A tyrosine on a loop of the plant steroid receptor BRASSINOSTEROID INSENSITIVE 1 lies at the centre of this target site, where two helices of a 94-residue minibinder meet it. All structures and binding effects here are predicted by computer, and none is an experimental finding.

Target sequence: MQQILLNNKNFAGSIPPSLCNNSKLQTLQMDYNFINGNIPQEIGNHSDLESISVKYNLLIGSIPFGIFNMSYLRVLDFSANSLSRMLPENMCDNIQKLTEIYLSLNQLSGQIPSNIYKCRNLEGLSLSYNHFSGSIP

Starting binder: MVEGVSEDLERRFAERLREANPDVRSLADASDAEEAAVYRSLRAEVESDPALLRELFYILHRLDRFGWRPGRRSGPPDDPEAAELVRALDALLR

Predicted structure:
């Protein structure tokens, strides 16, 4: 199993785009650090990642829409950052293995995607404490 | 060590949790929504002080390893520092 487990290591700086060059990486955890900057767009090109967690950090900017095309992704946790902008309307079209998505405690905006019901394997979902408008479908 | 938990921040954590749920008597009584509310309140207090923010993240990391998930509580892992933190917070909530 290819894993990077760096929780609570007092890391700072940004997520390096070179992480996307590790084609065997399945699990990335960098929770409880001081990681800042944007999530690199290149992360969405990685086809083997199953679990990404970077909760309780200082991330800003938008979530790259390419993340929602990572067909093996099961867990996504970016809770407690400063992420903004919208989730894509087709969020659940190509991410059918997703079991957990936690994006709470950010600055996400717009409407919660109406196709969220297509994520039929979801066991955990949190979008609370954001700036979403409208109702949860 | 520098990554340790300060007694003051533990006290603030317990105070905010009781404000979010006046009936709480232990961490096992708290919900995910109450944990989020505590984080938002404490984060706003400490965001400009890197040392206090580090201590807040340390508390949250230890509670996460302990399995603090309301409604889906598992038994504590074999982590004596996490268990001691939970006992200290539970004592403050009583």
């Amino acid at each position: 199993m290819q894993q990077i487990l760096l929780n609570n290591k007092n890391f700072a700086g940004s997520i390096p785009p070179s992480l996307c060059n590790n084609s065997k990486l399945q699990t990335l955890q960098m929770d409880y650090n001081f990681i800042n900057g944007n999530i690199p767009q290149e992360i969405g090109n990685h086809s083997d990642l199953e679990s990404i967690s970077v909760k309780y950090n200082l991330l800003i900017g938008s979530i790259p829409f390419g993340i929602f095309n990572m067909s093996y992704l099961r867990v996504l946790d970016f809770s407690a950052n400063s992420l903004s902008r919208m989730l894509p309307e087709n969020m659940c079209d190509n991410i059918q293995k997703l079991t957990e998505i936690y994006l709470s405690l950010n600055q996400l905006s717009g409407q919660i995607p109406s196709n969220i019901y297509k994520c039929r394997n979801l066991e955990g979902l949190s979008l609370s404490y954001n700036h979403f408008s409208g109702s949860i479908p | 060590m520098v990554e340790g938990v300060s007694e003051d921040l533990e006290r603030r954590f317990a105070e905010r949790l009781r404000e979010a749920n006046p009936d709480v008597r232990s961490l096992a009584d708290a919900s995910d929504a109450e944990e989020a509310a505590v984080y938002r309140s404490l984060r706003a207090e400490v965001e400009s002080d890197p040392a206090l923010l580090r201590e807040l993240f340390y508390i949250l990391h230890r509670l996460d390893r302990f399995g603090w998930r309301p409604g889906r509580r598992s038994g504590p892992p074999d982590d004596p520092e996490a268990a001691e933190l939970v006992r200290a917070l539970d004592a403050l909530l009583r």

That tyrosine is the target's Y56. Binder helix 2 runs from it toward the target's L105 and Y129, while helix 3 covers the target's Y32 and F34. Each variant makes replacements in the current lead, initially the starting binder.

## Variant 1

F57 in binder helix 3 rests against target Y32, N33, F34 and Y56. What would you expect F57W to do to binding?

Result: Binding is predicted to strengthen, and this becomes the current lead. Tryptophan keeps those neighbours and adds a hydrogen bond to the target's N33 backbone. Its larger ring and its NH donor, which phenylalanine lacks, probably suit this mix of aromatic side chains and exposed backbone.

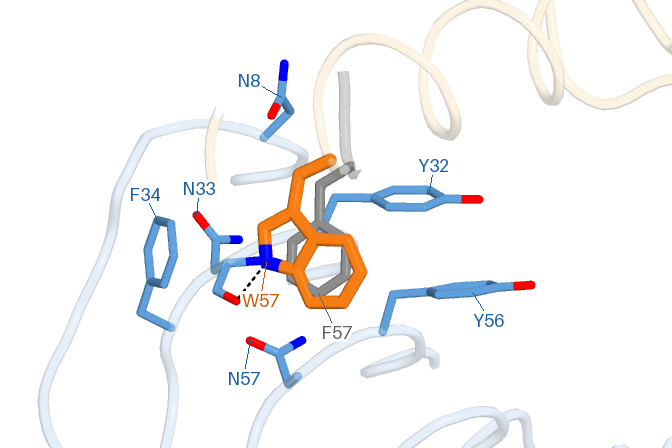
F57W beside target Y32, N33, F34 and Y56, with the old side chain gray, the new one orange and target residues blue. Dashes in these pictures mark polar contacts in a single prediction; the text follows the consensus of the predictions, so the two can differ.

## Variant 2

Binder Y39 in helix 2 touches target Y56, A80 and L105, H61 in helix 3 meets target N8 and Y32, and loop residue R72 has no regular partner. Would Y39L, H61T and R72V strengthen binding?

Result: No, predicted binding is far weaker. No reliable placement emerges. The smaller side chains may leave gaps, but this variant cannot separate their effects.

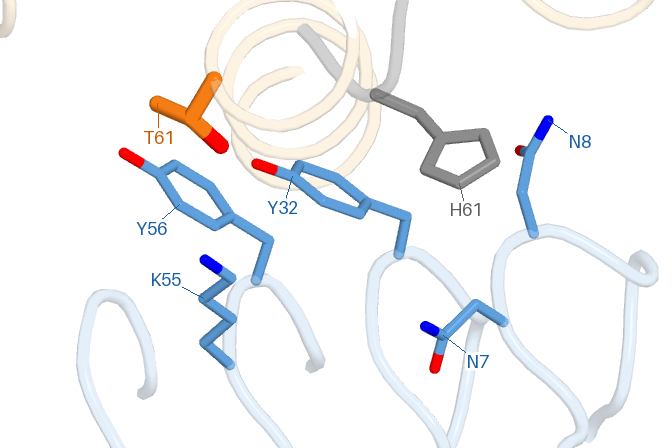
H61T near target N8 and Y32.

## Variant 3

Binder R43 in helix 2 grazes target N57 and L58. D64 in helix 3 forms a salt bridge with target K55 and a hydrogen bond with target Y32, and loop residue R69 hydrogen-bonds to target Y56. Do R43Y, D64E and R69M affect binding?

Result: They seem to: modelled binding weakens greatly. The pose is uncertain. Glutamate keeps the charge, though its extra length might misalign the salt bridge.

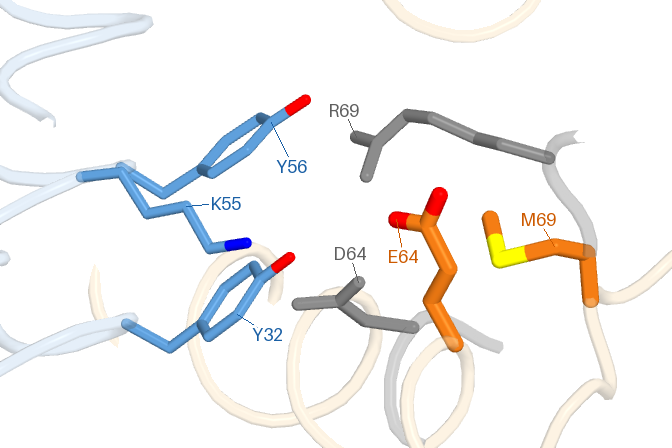
D64E and R69M near target Y32, K55 and Y56.

## Variant 4

In binder helix 2, A33 brushes target Y129 and A36 sits against it, while Y58 in helix 3 grazes target N8. What should A33M, A36E and Y58F do to binding?

Result: They are predicted to weaken it sharply. No dependable complex forms, perhaps because longer side chains crowd the target's Y129.

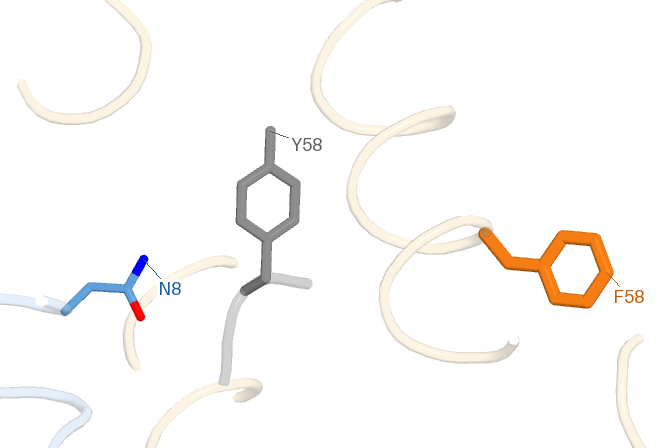
Y58F near target N8.

## Variant 5

Binder L60 in helix 3 lies against target Y32 and Y56, R43 skims target N57 and L58, and R72 lacks a lasting contact. With R43K, L60H and R72G, would binding get stronger?

Result: No, computed binding falls steeply. The placement is unresolved. Polar histidine may suit the tyrosine faces poorly, and glycine may loosen the loop.

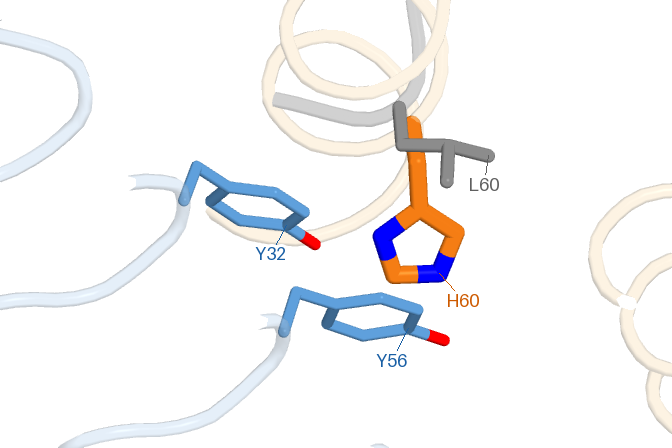
L60H near target Y32 and Y56.

## Variant 6

Binder Y58 grazes target N8, while H61 hydrogen-bonds to it and touches target Y32. Binder R69 hydrogen-bonds to target Y56. Do Y58R, H61N and R69N alter binding?

Result: They don't appear to: predicted binding is about the same, and the current lead stays. Binder N61 still touches target Y32, but R58 and N69 only brush the target. Both hydrogen bonds disappear, suggesting neither is essential.

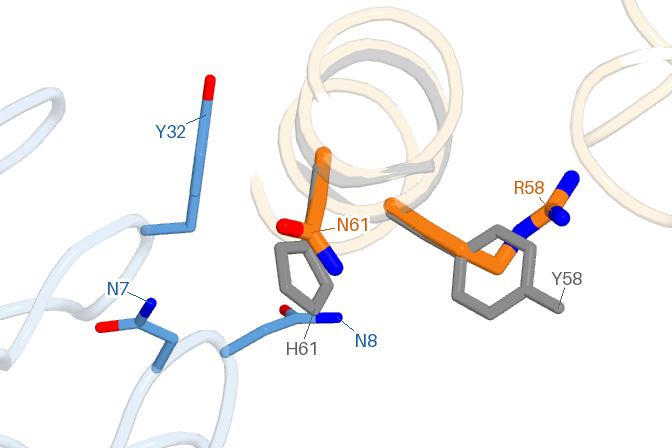
H61N and Y58R near target N8 and Y32.

## Variant 7

Binder A36 touches target Y129, R54 in helix 3 engages target N10 and F34, and W57 hydrogen-bonds to the target's N33 backbone. What do you expect from A36M, R54F and W57Y?

Result: Much weaker binding is predicted. There is no trustworthy pose, but phenylalanine cannot reproduce arginine's hydrogen bond, and tyrosine positions its donor differently from tryptophan. Either could contribute.

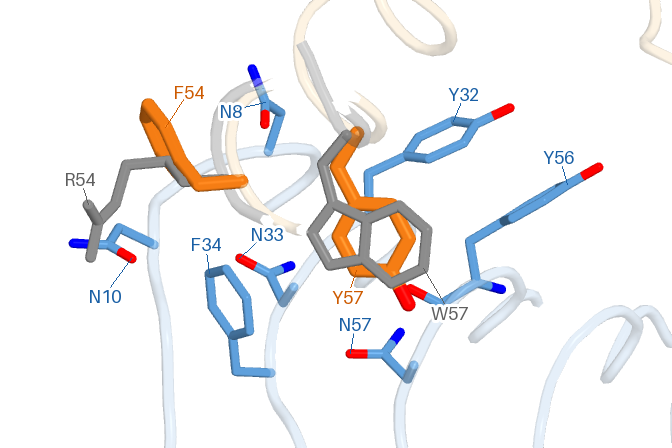
W57Y and R54F near target N10, N33, F34 and Y56.

## Variant 8

Binder R43 skims target N57 and L58, R54 hydrogen-bonds to target N10, and D64 pairs with target K55. Would R43T, R54N and D64E tighten binding?

Result: No, modelled binding is far weaker. The binder finds no convincing position. Asparagine may be too short to replace R54, although D64E, shared with variant 3, is also a suspect.

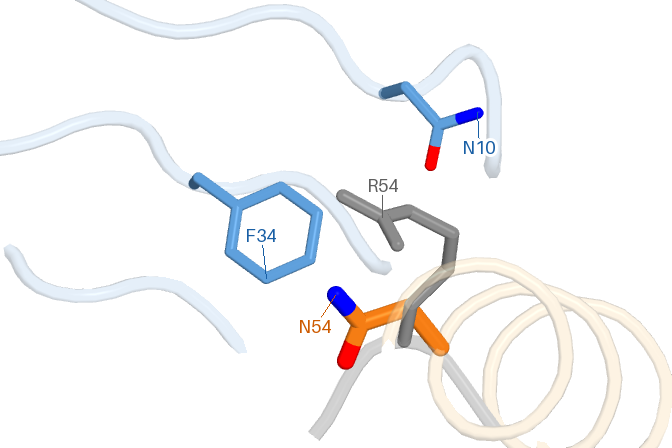
R54N near target N10 and F34.

## Variant 9

Binder Y39 spans target Y56, A80 and L105. Does Y39L alone affect binding?

Result: It seems to: predicted binding drops sharply. No reliable pose remains. Leucine is hydrophobic too, so the patch probably needs the reach and flat face of the ring. This replacement could by itself account for variant 2.

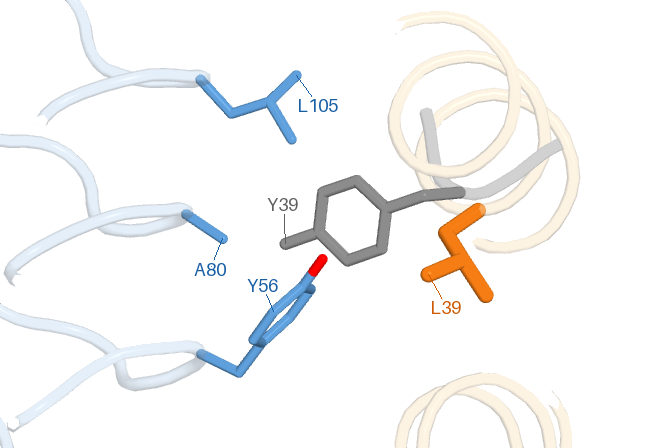
Y39L near target Y56, A80 and L105.

## Variant 10

Binder A36 meets target Y129, R43 brushes target N57 and L58, and L53 in helix 3 leans on target F34. What would A36L, R43L and L53Y do?

Result: They greatly weaken computed binding. With the pose uncertain, crowding at binder positions 36 or 53 is only a possible explanation.

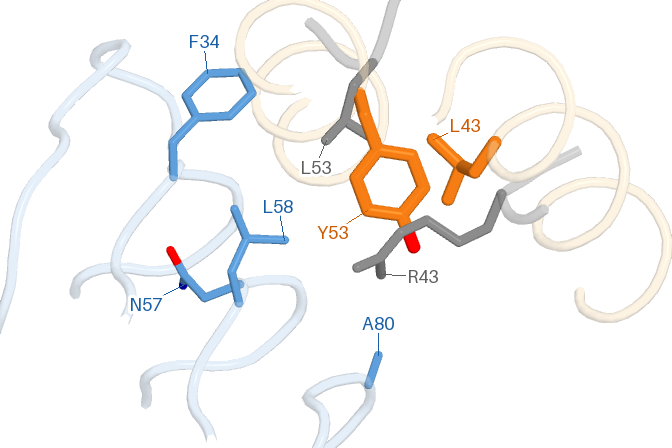
L53Y and R43L near target F34, N57 and L58.

## Variant 11

Along binder helix 3, P50 grazes target F34, L60 touches target Y32 and Y56, and H61 meets target N8 and Y32. Would P50R, L60M and H61E strengthen binding?

Result: Yes, predicted binding improves, and all three join W57 in the current lead. Binder R50 lies against target F34, M60 against target Y56 and E61 against target Y32. Binder R40 gains a hydrogen bond to the target backbone at Y129, as R43 does at N57 and A80. Both helices may seat better, though no single replacement can be credited.

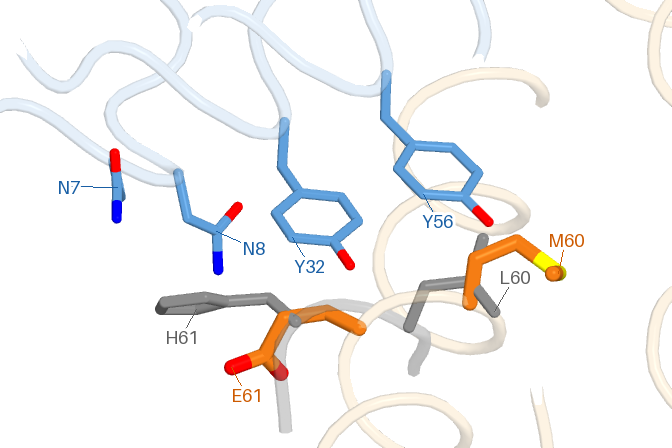
H61E and L60M near target N8, Y32 and Y56.

## Variant 12

Binder W57 nestles among target Y32, F34 and Y56 and hydrogen-bonds to the target's N33 backbone. Does W57R change binding?

Result: It seems to: modelled binding is far weaker. No dependable placement is found. Arginine can donate hydrogen bonds, but its flexible, charged side chain probably cannot stand in for a broad ring.

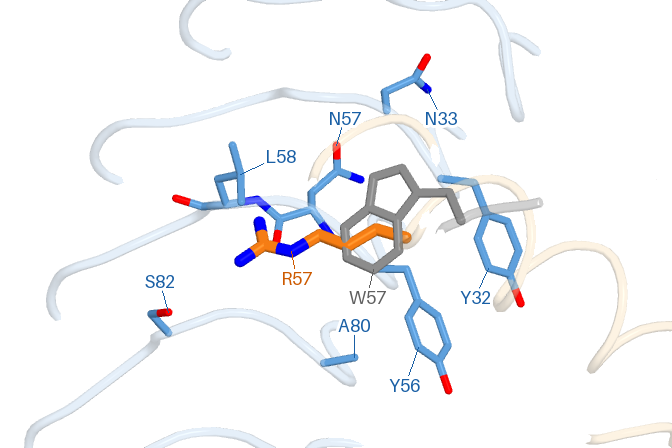
W57R near target Y32, N33 and Y56.

## Variant 13

The backbone of binder A33 hydrogen-bonds to target Y129, R54 engages target N10 and F34, and D64 holds target Y32 and K55. What should A33Y, R54S and D64L do?

Result: They are predicted to weaken binding greatly. The binder shifts: Y33 has no lasting partner, S54 only brushes target F34, and L64 lands on target L105 and Y129. Binder Y39 leaves target Y56 and A80. The lost polar contacts may have kept the helices aligned.

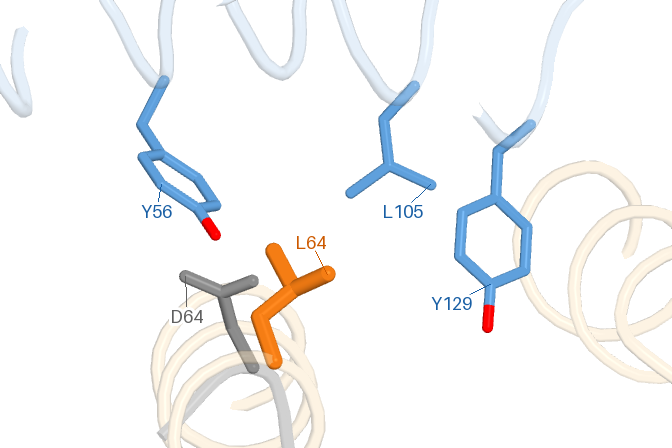
D64L near target Y56, L105 and Y129.

## Variant 14

Binder Y39 covers target Y56, A80 and L105, loop residue S48 has no regular partner, and R50 touches target F34. Would Y39L, S48D and R50P improve binding?

Result: No, computed binding is much weaker. In a shifted pose, binder L39 retains only target Y56, and neither D48 nor P50 holds a contact. Given variant 9, losing the tyrosine is the likeliest cause.

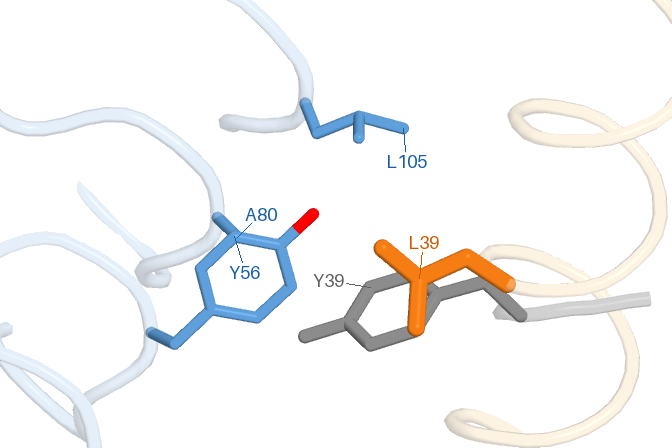
Y39L beside target Y56, A80 and L105.

## Variant 15

In the current lead, E10 in helix 1, E35 in helix 2 and Y58 in helix 3 make no consistent target contact. Do E10M, E35I and Y58D affect binding?

Result: They seem to: predicted binding improves greatly, and all three enter the current lead. Binder M10 and I35 still lack partners and D58 merely grazes target N8, so their own contacts do not explain the gain. Elsewhere, binder R54 and W57 add hydrogen bonds to the target backbone at Y32 and Y56 respectively, and binder P70 meets target S104. The effect may be indirect.

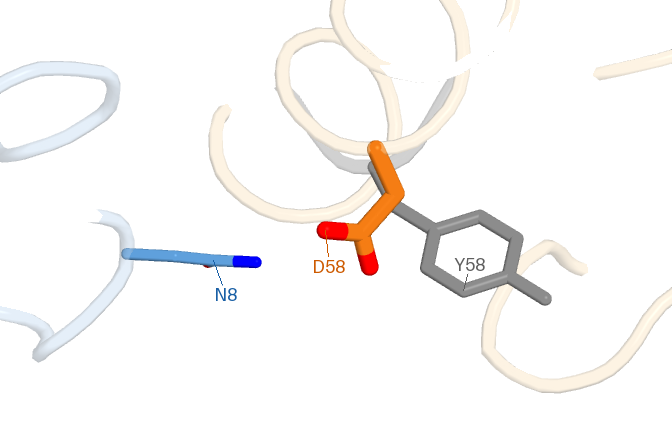
Y58D near target N8.

## Variant 16

Binder W57 now touches target Y32, N33, F34, Y56 and N57, with hydrogen bonds to the target backbone. What would you expect of W57V?

Result: A large loss of binding is predicted. Valine reaches only target Y32 and Y56, and the binder shifts, pulling its A33 off target Y129. The small side chain has no donor and probably leaves the site underfilled.

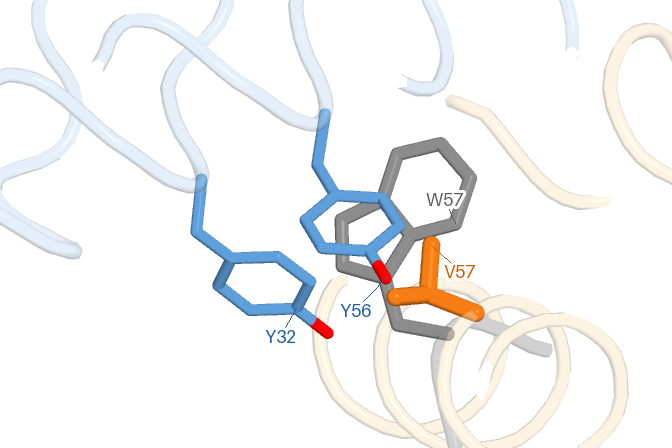
W57V near target Y32 and Y56.

## Variant 17

Binder R43 hydrogen-bonds to the target backbone at N57 and A80, W57 does so at N33 and Y56, and D58 grazes target N8. Would R43W, W57L and D58N strengthen binding?

Result: No, modelled binding weakens greatly. Binder W43 touches target L58, L57 meets only target Y32 and Y56, and N58 still grazes target N8. Hydrophobic contact apparently fails to make up for the lost hydrogen bonds.

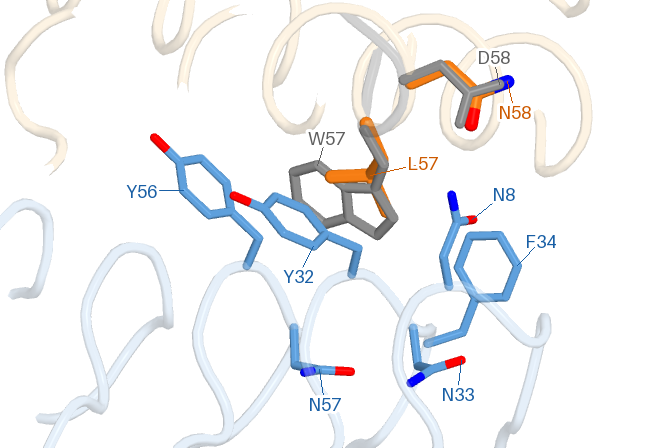
W57L and D58N near target N8, Y32, N33 and Y56.

## Variant 18

Binder E47 in helix 2 touches target L58, and R50 and R54 lie against target F34. R54 also hydrogen-bonds to target N8, N10 and the Y32 backbone. Do E47T, R50T and R54H affect binding?

Result: They seem to: predicted binding weakens. In a different pose, binder T47 brushes target F34, T50 has no regular partner, and H54 keeps only the bond to target N8. The shorter side chains probably cannot span the same network.

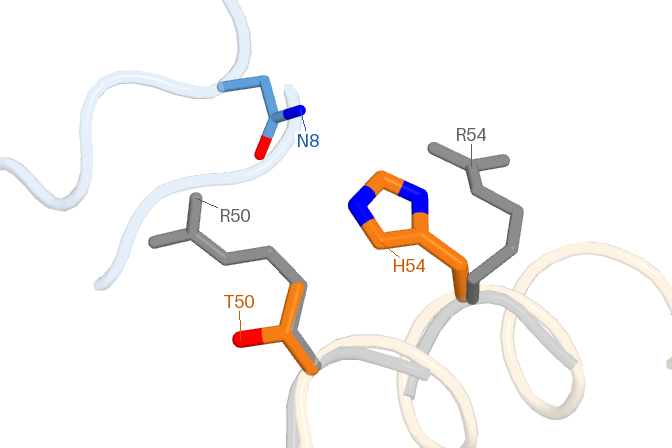
R54H and R50T, with target N8.

## What the target wants

The best design overall is variant 15, predicted to bind far better than the start, with a confidently modelled interface. It carries E10M, E35I, P50R, F57W, Y58D, L60M and H61E.

Final binder: MVEGVSEDLMRRFAERLREANPDVRSLADASDAEIAAVYRSLRAEVESDRALLRELWDIMERLDRFGWRPGRRSGPPDDPEAAELVRALDALLR

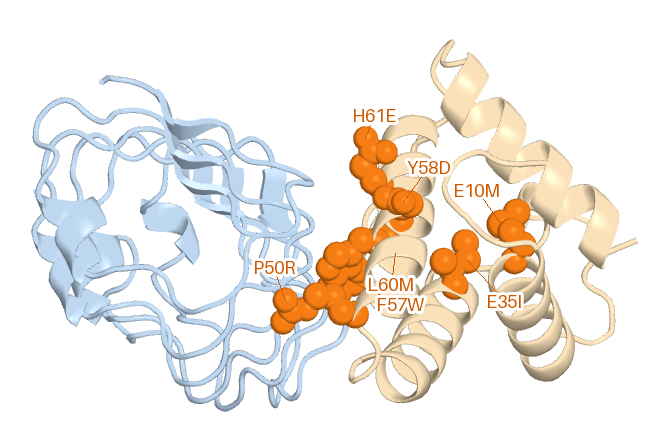
The final complex, with the target pale blue, the binder pale orange and side chains that differ from the start as orange spheres.

The predictions most clearly favor two aromatic anchors on the binder, each tested alone. Position 57 wants tryptophan, which lies among target Y32, F34 and Y56 while bonding to nearby backbone. Position 39 wants tyrosine rather than leucine across target Y56, A80 and L105.

Around these, the predictions favor binder arginines at 40, 43 and 54 that reach the target backbone, aspartate at 64 opposite target K55, and small residues at 33 and 36 against target Y129. Binder R50 and L53 cover target F34, and M60 covers target Y56. These preferences are less certain because they rest on modelled contacts and combined replacements. Binder positions 58 and 61 appear more tolerant.

The predictions argue against shrinking either anchor or putting arginine at 57. More tentatively, they argue against adding bulk beside the target's Y129 or giving up the polar contacts of binder R43, R54 and D64.